Target, an archaeal pectin degradation protein: MNVTEWDDPDRIDDLPGGERRVLAATDELMLVHYSLEAGAEGEPHAHDETTQATFVIEGALELRGERSRTLEAGDSYVVPPGTVHGVRALEPCRVIDAFTPPLGAYTSE

Starting antibody Fv, numbered sequentially along each chain: VH: EVQLVESGGGLVQPGRSLRLSCTASGFTYIGPSHSWVRQAPGKGLEWVAEIELVNDEDHTEYAESVKGRFTISRDDSKSIVYLQMNSLRTEDTALYYCTRAGWDGKNDKFRLSHVMRVWGKGTTVTVSS VL: DIQMTQSPSSVSASVGDRVTITCRASQSIGRRFNWYQQKPGKAPKLLIYAAKFLASGVPSRFSGSGSGTDFTLTISSLQPEDFASYFCQQFLSYPFTFGGGTKVEME

Predicted structure:
Amino acid sequence: MNVTEWDDPDRIDDLPGGERRVLAATDELMLVHYSLEAGAEGEPHAHDETTQATFVIEGALELRGERSRTLEAGDSYVVPPGTVHGVRALEPCRVIDAFTPPLGAYTSE
Amino acid sequence: EVQLVESGGGLVQPGRSLRLSCTASGFTYIGPSHSWVRQAPGKGLEWVAEIELVNDEDHTEYAESVKGRFTISRDDSKSIVYLQMNSLRTEDTALYYCTRAGWDGKNDKFRLSHVMRVWGKGTTVTVSS
Amino acid sequence: DIQMTQSPSSVSASVGDRVTITCRASQSIGRRFNWYQQKPGKAPKLLIYAAKFLASGVPSRFSGSGSGTDFTLTISSLQPEDFASYFCQQFLSYPFTFGGGTKVEME
């Protein structure tokens, strides 16, 4: 059993407009926390083989796809492989992403 | 690669109107903001207007000096952003740049809104009697 | 409006020199701050965004630092292509104001 304490994450990335904190991870599943400023936005993209689940802890997050939808604290969504998605923080946000299998770009080396 | 080409500039008398066009290409996502920034001869840069898609609706903002006279709009089917300039004044004389926010696609896929990543070459507006 | 005070207004320098340009905001803007480069007769080009992140294709001799009100652009070893004007900009609140510019010219 792998436990990751908040103050000892696997990896922290400083982003333009936010912070990505890689939390607990195995070969099968990865948790990532994002702290986002208002106006932070991710490029619309798709994952080849990874399913992503996202939970909004705090704030308002615009989910971009076929059409836009605003998500608030307590809302969640799941993106299967191959589905184009993007997000924009309409206000300061905190979100948790879960990836299965993990995204290789976020793994610690 | 995103490219922006401005057109519609020219010489006009005070009180007249012009419409600038910014033809955009090289992207599939229409959400990032577009702005107009102007530069008077021998002067610095001045932000003029912005249009951005938020929850599938256009949101616009204007510099106080042009509010009520200028209108930014877009036609997504043609990939064109417009700046309608009414009641032109001599102080509106400038080179007008179209700009777009967005991502470079190769480094970090994450960025802040309103960062003017791509600039056109500009189109000159001269307001003189 | 948030005022951006840029200094110096010009600097004379030689190839190989370290050049430092500063910009001060009239109120705290966090890291909602960019640097642009403009060569004569050309459009501005994004150089550094969010105070410290290099735009794609920008050489590593350029660096940015600062947060809040005071920001710095540094060119560690000036090259011939770096003789240009440099503008700072805040993007915390409308209108997105620019600094007055700094012209870096050959000594």

All structures and outcomes here come from computation, and none is a measurement.

## Mutant 1: light Tyr49Trp/Phe53Asp

Light Tyr49 rests against target Pro16, and light Phe53 in CDR-L2 covers target Asp14, Leu15 and Pro16. I'd call this pair a big loser for predicted binding. The mutant cannot be placed reliably on the target. Aspartate may repel Asp14 while giving up aromatic packing, though the bulkier tryptophan could also contribute. The starting Fv remains the working design.

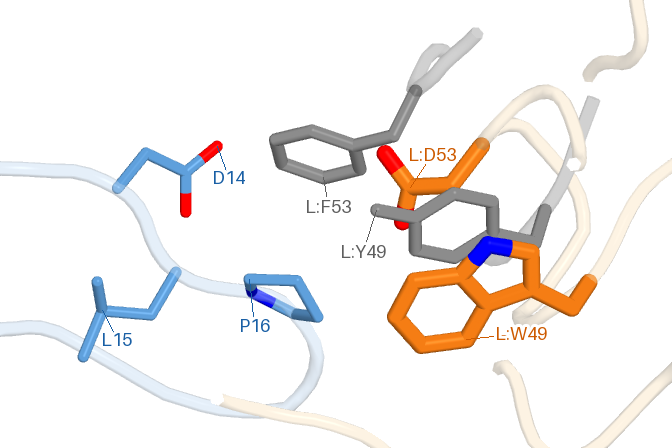
Light Tyr49Trp/Phe53Asp beside target Asp14, Leu15 and Pro16, with old side chains gray, new ones orange and target residues blue. Only one of the repeated predictions is pictured each time, with dashes for its possible hydrogen bonds; the text counts only contacts that most of the models share.

## Mutant 2: heavy Asp56His/light Arg32Lys

Heavy Asp56 in CDR-H2 hydrogen-bonds to target Ser68. Light Arg32 in CDR-L1 forms a salt bridge with target Glu37 and a hydrogen bond to the Ala38 backbone. The predicted interaction suffers badly, and no dependable pose emerges. Lysine keeps the positive charge, so I suspect histidine is a poor substitute for the carboxylate at Ser68, but neither edit is isolated.

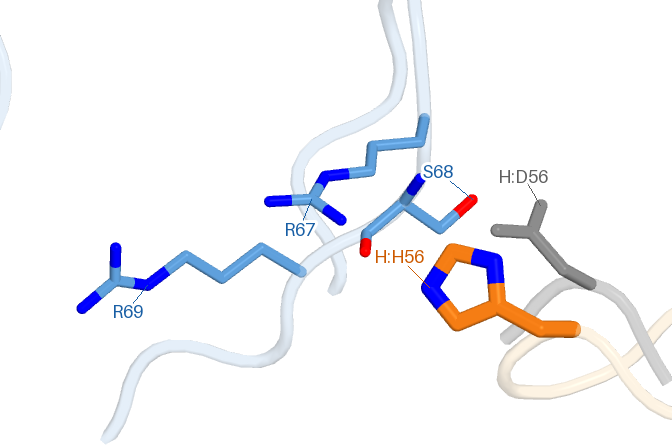
Heavy Asp56His, overlaid on the working design's pose, near target Arg67, Ser68 and Arg69.

## Mutant 3: heavy Asp108Gly

Heavy Asp108 in CDR-H3 only grazes target Leu15 and Pro16. The computed outcome for target engagement is essentially no change. Glycine brushes target Leu15 and Arg20, while elsewhere heavy Arg111 gains a salt bridge to target Glu41 and some hydrogen bonds to the target backbone disappear. The aspartate seems to contribute little in this setting. The edit is not kept.

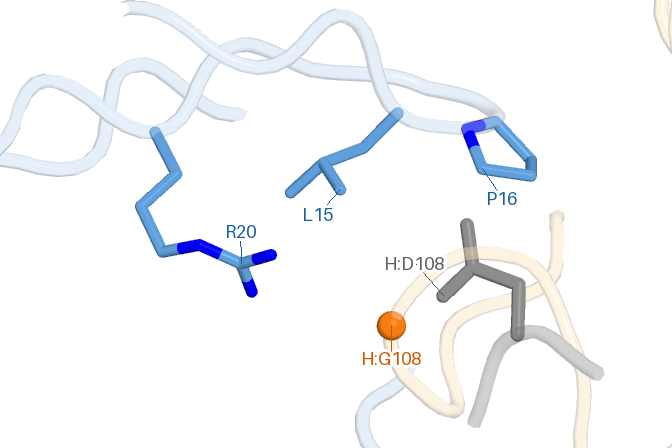
Heavy Asp108Gly with target Leu15, Pro16 and Arg20.

## Mutant 4: heavy Lys109Arg/light Arg31Thr

Heavy Lys109 in CDR-H3 bonds backbone to backbone with target Glu43, and light Arg31 pairs with target Asp14. I'd call these edits a loser for modelled binding. The pose is too uncertain to assign new contacts. Threonine cannot form the salt bridge and arginine's broad tip may fit poorly, so either could be responsible.

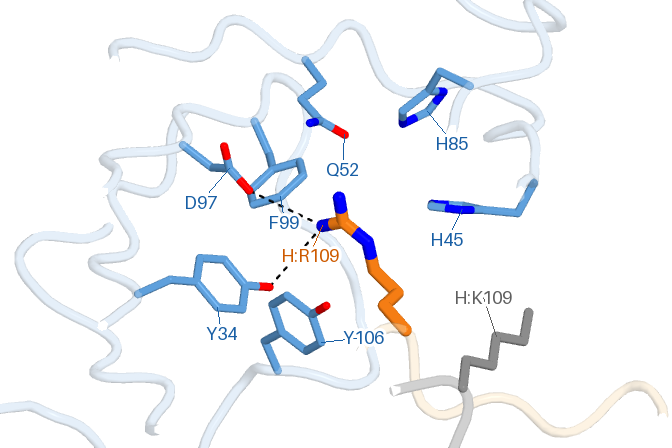
Heavy Lys109Arg among target Tyr34, His45, His85, Asp97 and Tyr106.

## Mutant 5: heavy Lys109Gly/light Phe53Tyr

Heavy Lys109 holds target Glu43 through its backbone alone, while light Phe53 lies across target Asp14, Leu15 and Pro16. The predicted interaction benefits, and this becomes the working design. Glycine preserves the backbone bond. Tyrosine stays on Pro16 and adds hydrogen bonds to Asp14 and the Leu15 backbone. Elsewhere, heavy Asn107 reaches target Pro16 and heavy Arg111 pairs with target Glu41, though some other packing is lost. A hydroxyl plausibly suits this partly polar patch, but glycine may share the credit.

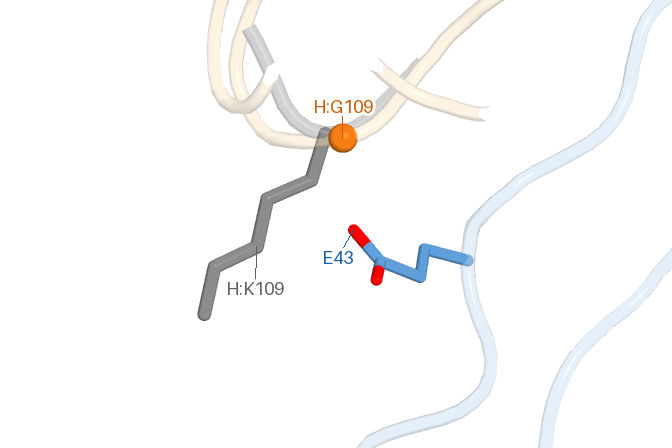
Heavy Lys109Gly beside target Glu43.

## Mutant 6: heavy Gly109Ser/light Tyr53Phe

Heavy Gly109 bonds to the target Glu43 backbone, and light Tyr53 hydrogen-bonds to target Asp14 and Leu15. The expected outcome for target engagement is a loss. Phenylalanine still packs but makes no hydrogen bonds, and serine trades Glu43 for bonds to target Tyr34 and Tyr106. Either the missing tyrosine hydroxyl or the disturbed backbone pairing could explain the decline.

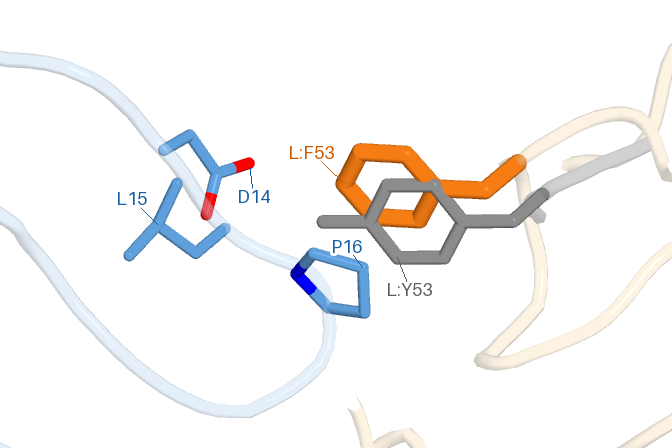
Light Tyr53Phe against target Asp14, Leu15 and Pro16.

## Mutant 7: heavy Phe110Trp

In the working design, heavy Phe110 in CDR-H3 sits among target Leu15, Tyr34, Glu41 and Gly42. I'd call Phe110Trp a winner for predicted binding, and it is carried forward. Tryptophan retains those neighbours and also reaches target Leu36, Ala40 and Val87. The larger ring probably fills this mostly hydrophobic pocket more completely.

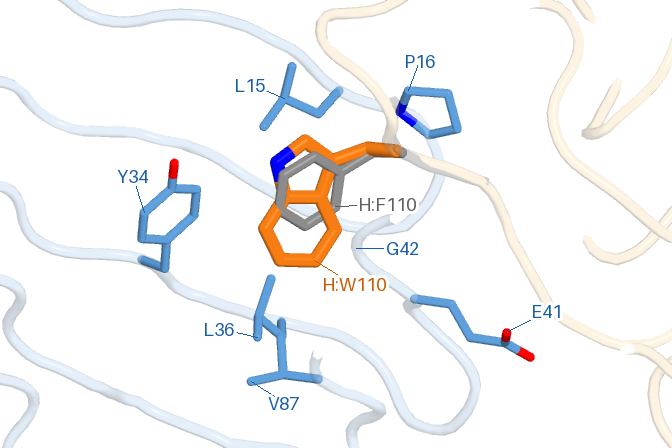
Heavy Phe110Trp among target Leu15, Tyr34, Leu36, Glu41, Gly42 and Val87.

## Mutant 8: heavy Asp108Gly

Heavy Asp108 now forms a salt bridge with target Arg20. The modelled interaction suffers when glycine replaces it. Glycine makes no lasting contact, so the lost charge pair is the likely cost. The same edit is neutral in mutant 3, where that bridge is absent, which suggests that a residue's value depends on the loop around it.

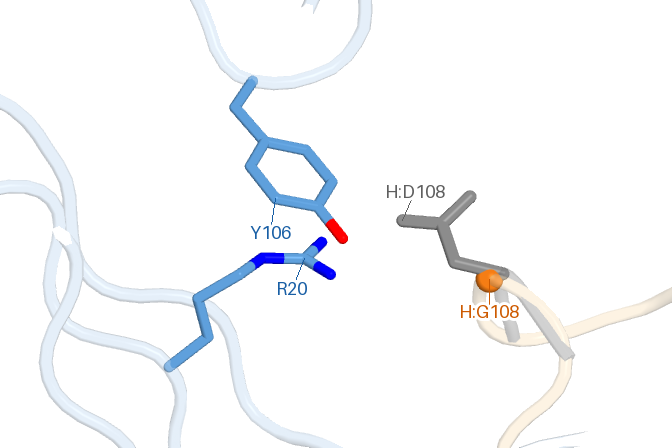
Heavy Asp108Gly near target Arg20 and Tyr106.

## Mutant 9: heavy Tyr29Val/Asp108Thr

Heavy Tyr29 in CDR-H1 leans on target Pro44 and Arg64 and hydrogen-bonds to the latter, while heavy Asp108 pairs with target Arg20. The computed outcome for engagement is a large loss. Neither replacement keeps hold of the target, although heavy Ile30 moves against Pro44. Valine presumably lacks the ring's reach, and threonine lacks the charge to complement Arg20.

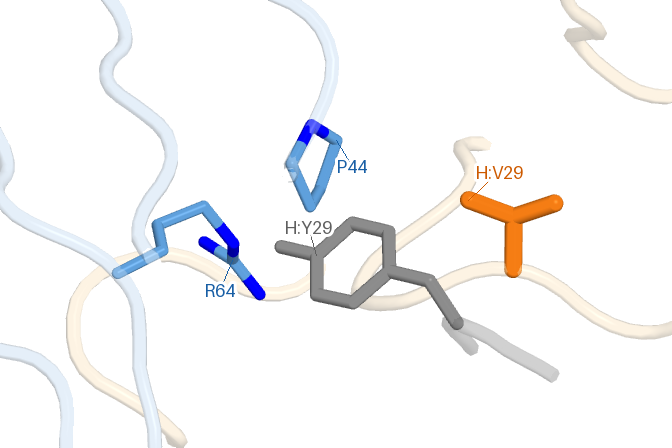
Heavy Tyr29Val with target Pro44 and Arg64.

## Mutant 10: heavy Asp56His/Ser113Lys

Heavy Asp56 bonds to target Ser68. Heavy Ser113 in CDR-H3 nestles against target Gly39, hydrogen-bonding to its backbone and to target Glu41. I'd call this pair a severe loser for predicted binding. No trustworthy complex results. Lysine may be too long for the serine's place and sits near positive target Arg88, but Asp56His also appears in mutant 2 and could account for both losses.

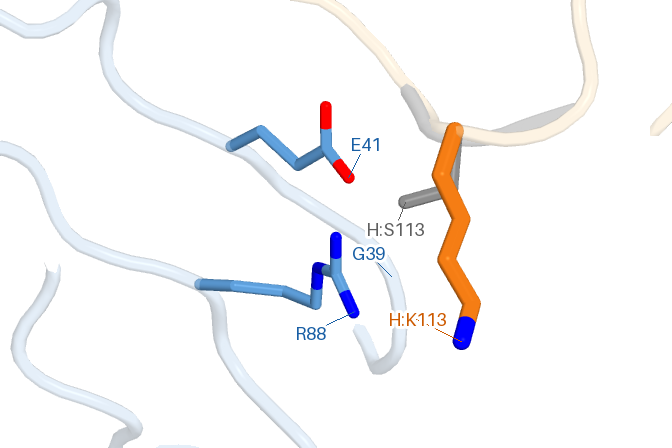
Heavy Ser113Lys near target Gly39, Glu41 and Arg88.

## Mutant 11: heavy Thr28Ile/Ser33Arg

Neither of these CDR-H1 residues consistently touches the target. The predicted interaction suffers greatly. Isoleucine stays out of contact, while arginine forms a salt bridge with target Glu41 but comes close to target Arg88. Heavy Trp103 and light Tyr53 also lose hydrogen bonds to the target backbone. Repulsion and crowding probably outweigh the new bridge.

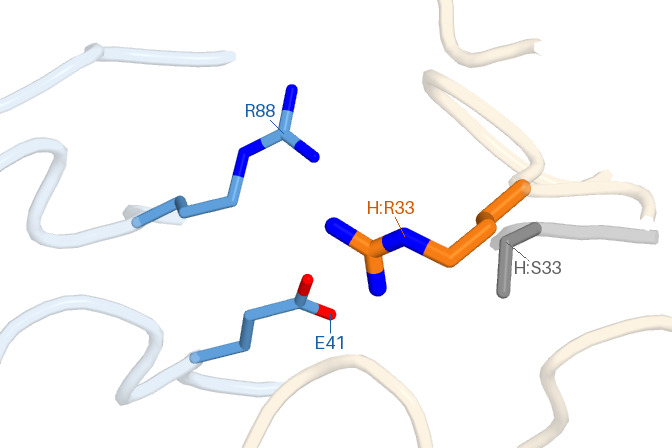
Heavy Ser33Arg with target Glu41 and Arg88.

## Mutant 12: heavy Arg111Tyr/light Arg32Phe

Heavy Arg111 in CDR-H3 engages target Glu41 through backbone pairing, packing and a salt bridge. Light Arg32 bonds to target Glu37 and Ala38. The modelled outcome for engagement is an improvement, and both edits join the working design. Tyrosine keeps the backbone pairing, hydrogen-bonds to Glu41 and lies along target Glu41 and Glu43. Phenylalanine rests on Glu37, while heavy Trp103 gives up its contacts with target Glu41 and Gly42. Rings covering the glutamates' carbon chains may be worth more than salt bridges that compete with water, though the edits cannot be judged separately.

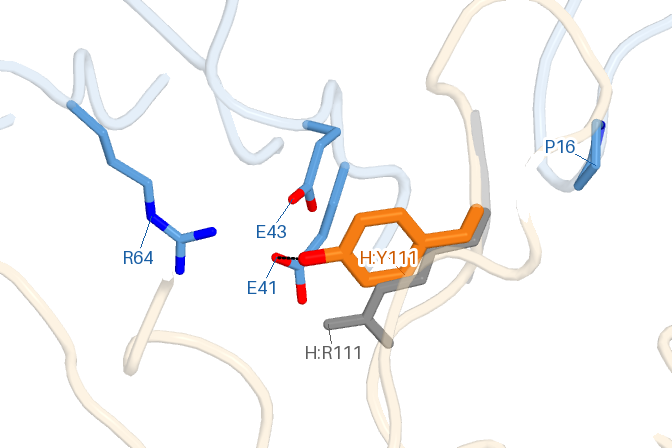
Heavy Arg111Tyr with target Pro16, Glu41, Glu43 and Arg64.

## Mutant 13: heavy Asp56Phe/Trp110Glu

Heavy Asp56 hydrogen-bonds to target Ser68, and heavy Trp110 fills the pocket lined by target Leu15, Tyr34, Leu36 and Val87. I'd call the combination a major loser for expected binding. Its placement is too uncertain to read contacts from. Burying a carboxylate in that pocket is probably costly, and phenylalanine cannot reproduce the bonds to Ser68.

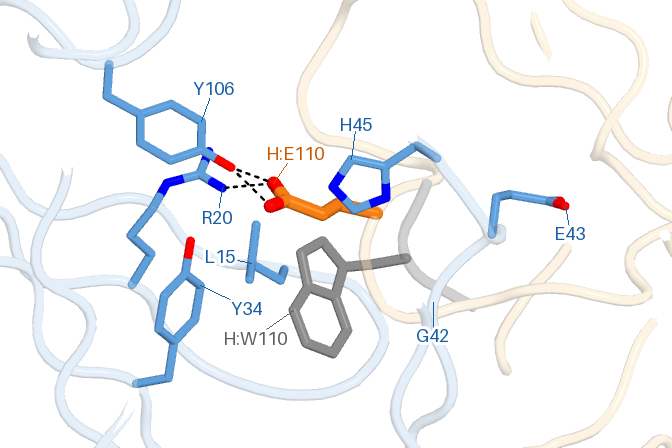
Heavy Trp110Glu among target Leu15, Arg20, Tyr34, Gly42 and Glu43.

## Mutant 14: heavy Asn55Tyr

Heavy Asn55 in CDR-H2 touches target Arg69, hydrogen-bonds to the side chain and backbone of target Thr70, and bonds through its own backbone to target Glu62. The computed interaction suffers sharply. Tyrosine still bonds to Glu62 and Thr70 and packs against the latter, but loses Arg69 and the Thr70 backbone. Heavy Glu52 also approaches like-charged target Glu41, and heavy Ser113 loses a bond to target Arg88. The compact amide seems to fit better, though these modest shifts do not fully explain so large a drop.

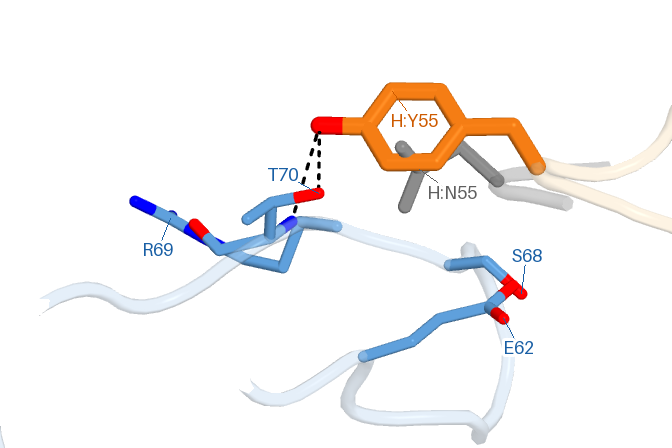
Heavy Asn55Tyr beside target Glu62, Ser68, Arg69 and Thr70.

## Mutant 15: heavy Tyr29Phe/Asp108Gly

Heavy Tyr29 contacts target Pro44 and Arg64, and heavy Asp108 bridges to target Arg20. The predicted outcome for engagement is a loss. Phenylalanine keeps Pro44 but lets go of Arg64, and glycine has no stable partner. Asp108Gly is already costly alone in mutant 8, so the value of the tyrosine hydroxyl remains uncertain.

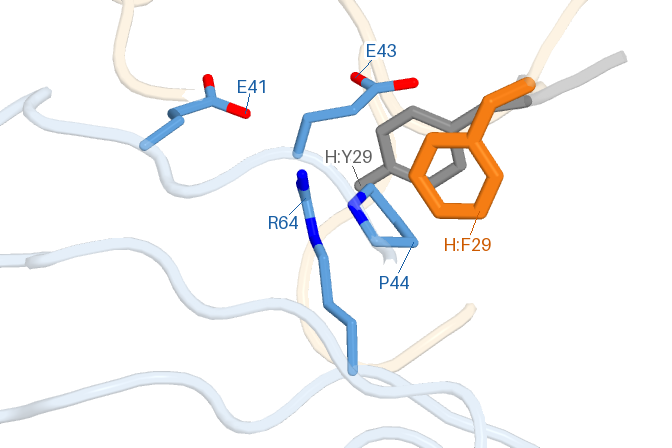
Heavy Tyr29Phe near target Glu41, Glu43, Pro44 and Arg64.

## Mutant 16: heavy Ser113Met/light Tyr53Arg

Heavy Ser113 hydrogen-bonds to target Gly39, Glu41 and Arg88, and light Tyr53 to target Asp14 and Leu15. I'd call this pair a loser for modelled binding. Methionine keeps the backbone pairing with Gly39 and touches Arg88, but makes no side-chain hydrogen bonds. Arginine lies on target Leu15 and Pro16 and forms a salt bridge with Asp14, while light Lys52 loses its own. The mutant seems to surrender hydrogen bonds and merely exchange one charge pair for another.

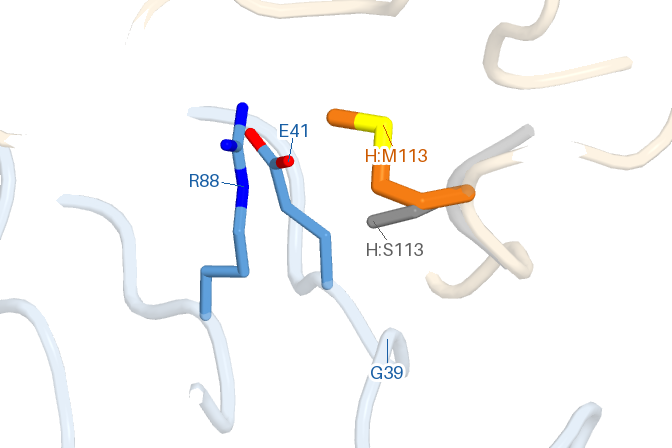
Heavy Ser113Met with target Gly39, Glu41 and Arg88.

## Final design

The best design is mutant 12, carrying heavy Lys109Gly/Phe110Trp/Arg111Tyr and light Arg32Phe/Phe53Tyr. It is predicted to bind far better than the start, with a confidently modelled interface.

Final sequence: VH: EVQLVESGGGLVQPGRSLRLSCTASGFTYIGPSHSWVRQAPGKGLEWVAEIELVNDEDHTEYAESVKGRFTISRDDSKSIVYLQMNSLRTEDTALYYCTRAGWDGKNDGWYLSHVMRVWGKGTTVTVSS VL: DIQMTQSPSSVSASVGDRVTITCRASQSIGRFFNWYQQKPGKAPKLLIYAAKYLASGVPSRFSGSGSGTDFTLTISSLQPEDFASYFCQQFLSYPFTFGGGTKVEME

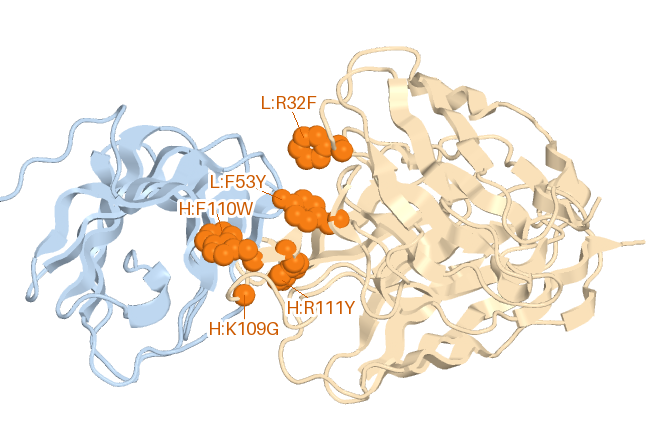
The final complex, with the target pale blue, the binder pale orange and side chains that differ from the start as orange spheres.

## What the predictions favor

The predictions favor a CDR-H3 whose backbone, at heavy 109, 111 and 113, pairs with target Glu43, Glu41 and Gly39. The best-supported side chains, each tested by a single edit, are tryptophan at heavy 110 for the hydrophobic pocket, aspartate at heavy 108 once it reaches target Arg20, and compact asparagine at heavy 55 beside target Thr70.

Paired edits point more tentatively to glycine at heavy 109, serine at heavy 113 and aspartate at heavy 56. They also favor aromatic rings on partly polar surfaces: heavy Tyr29 on target Pro44 and Arg64, heavy Tyr111 on target Glu41 and Glu43, light Phe32 on target Glu37, and light Tyr49 and Tyr53 around target Pro16.

The predictions argue against acids at heavy 110 or light 53, bulky replacements at heavy 55, 56 or 113, and added positive charge near target Arg88, even when it offers a salt bridge to target Glu41.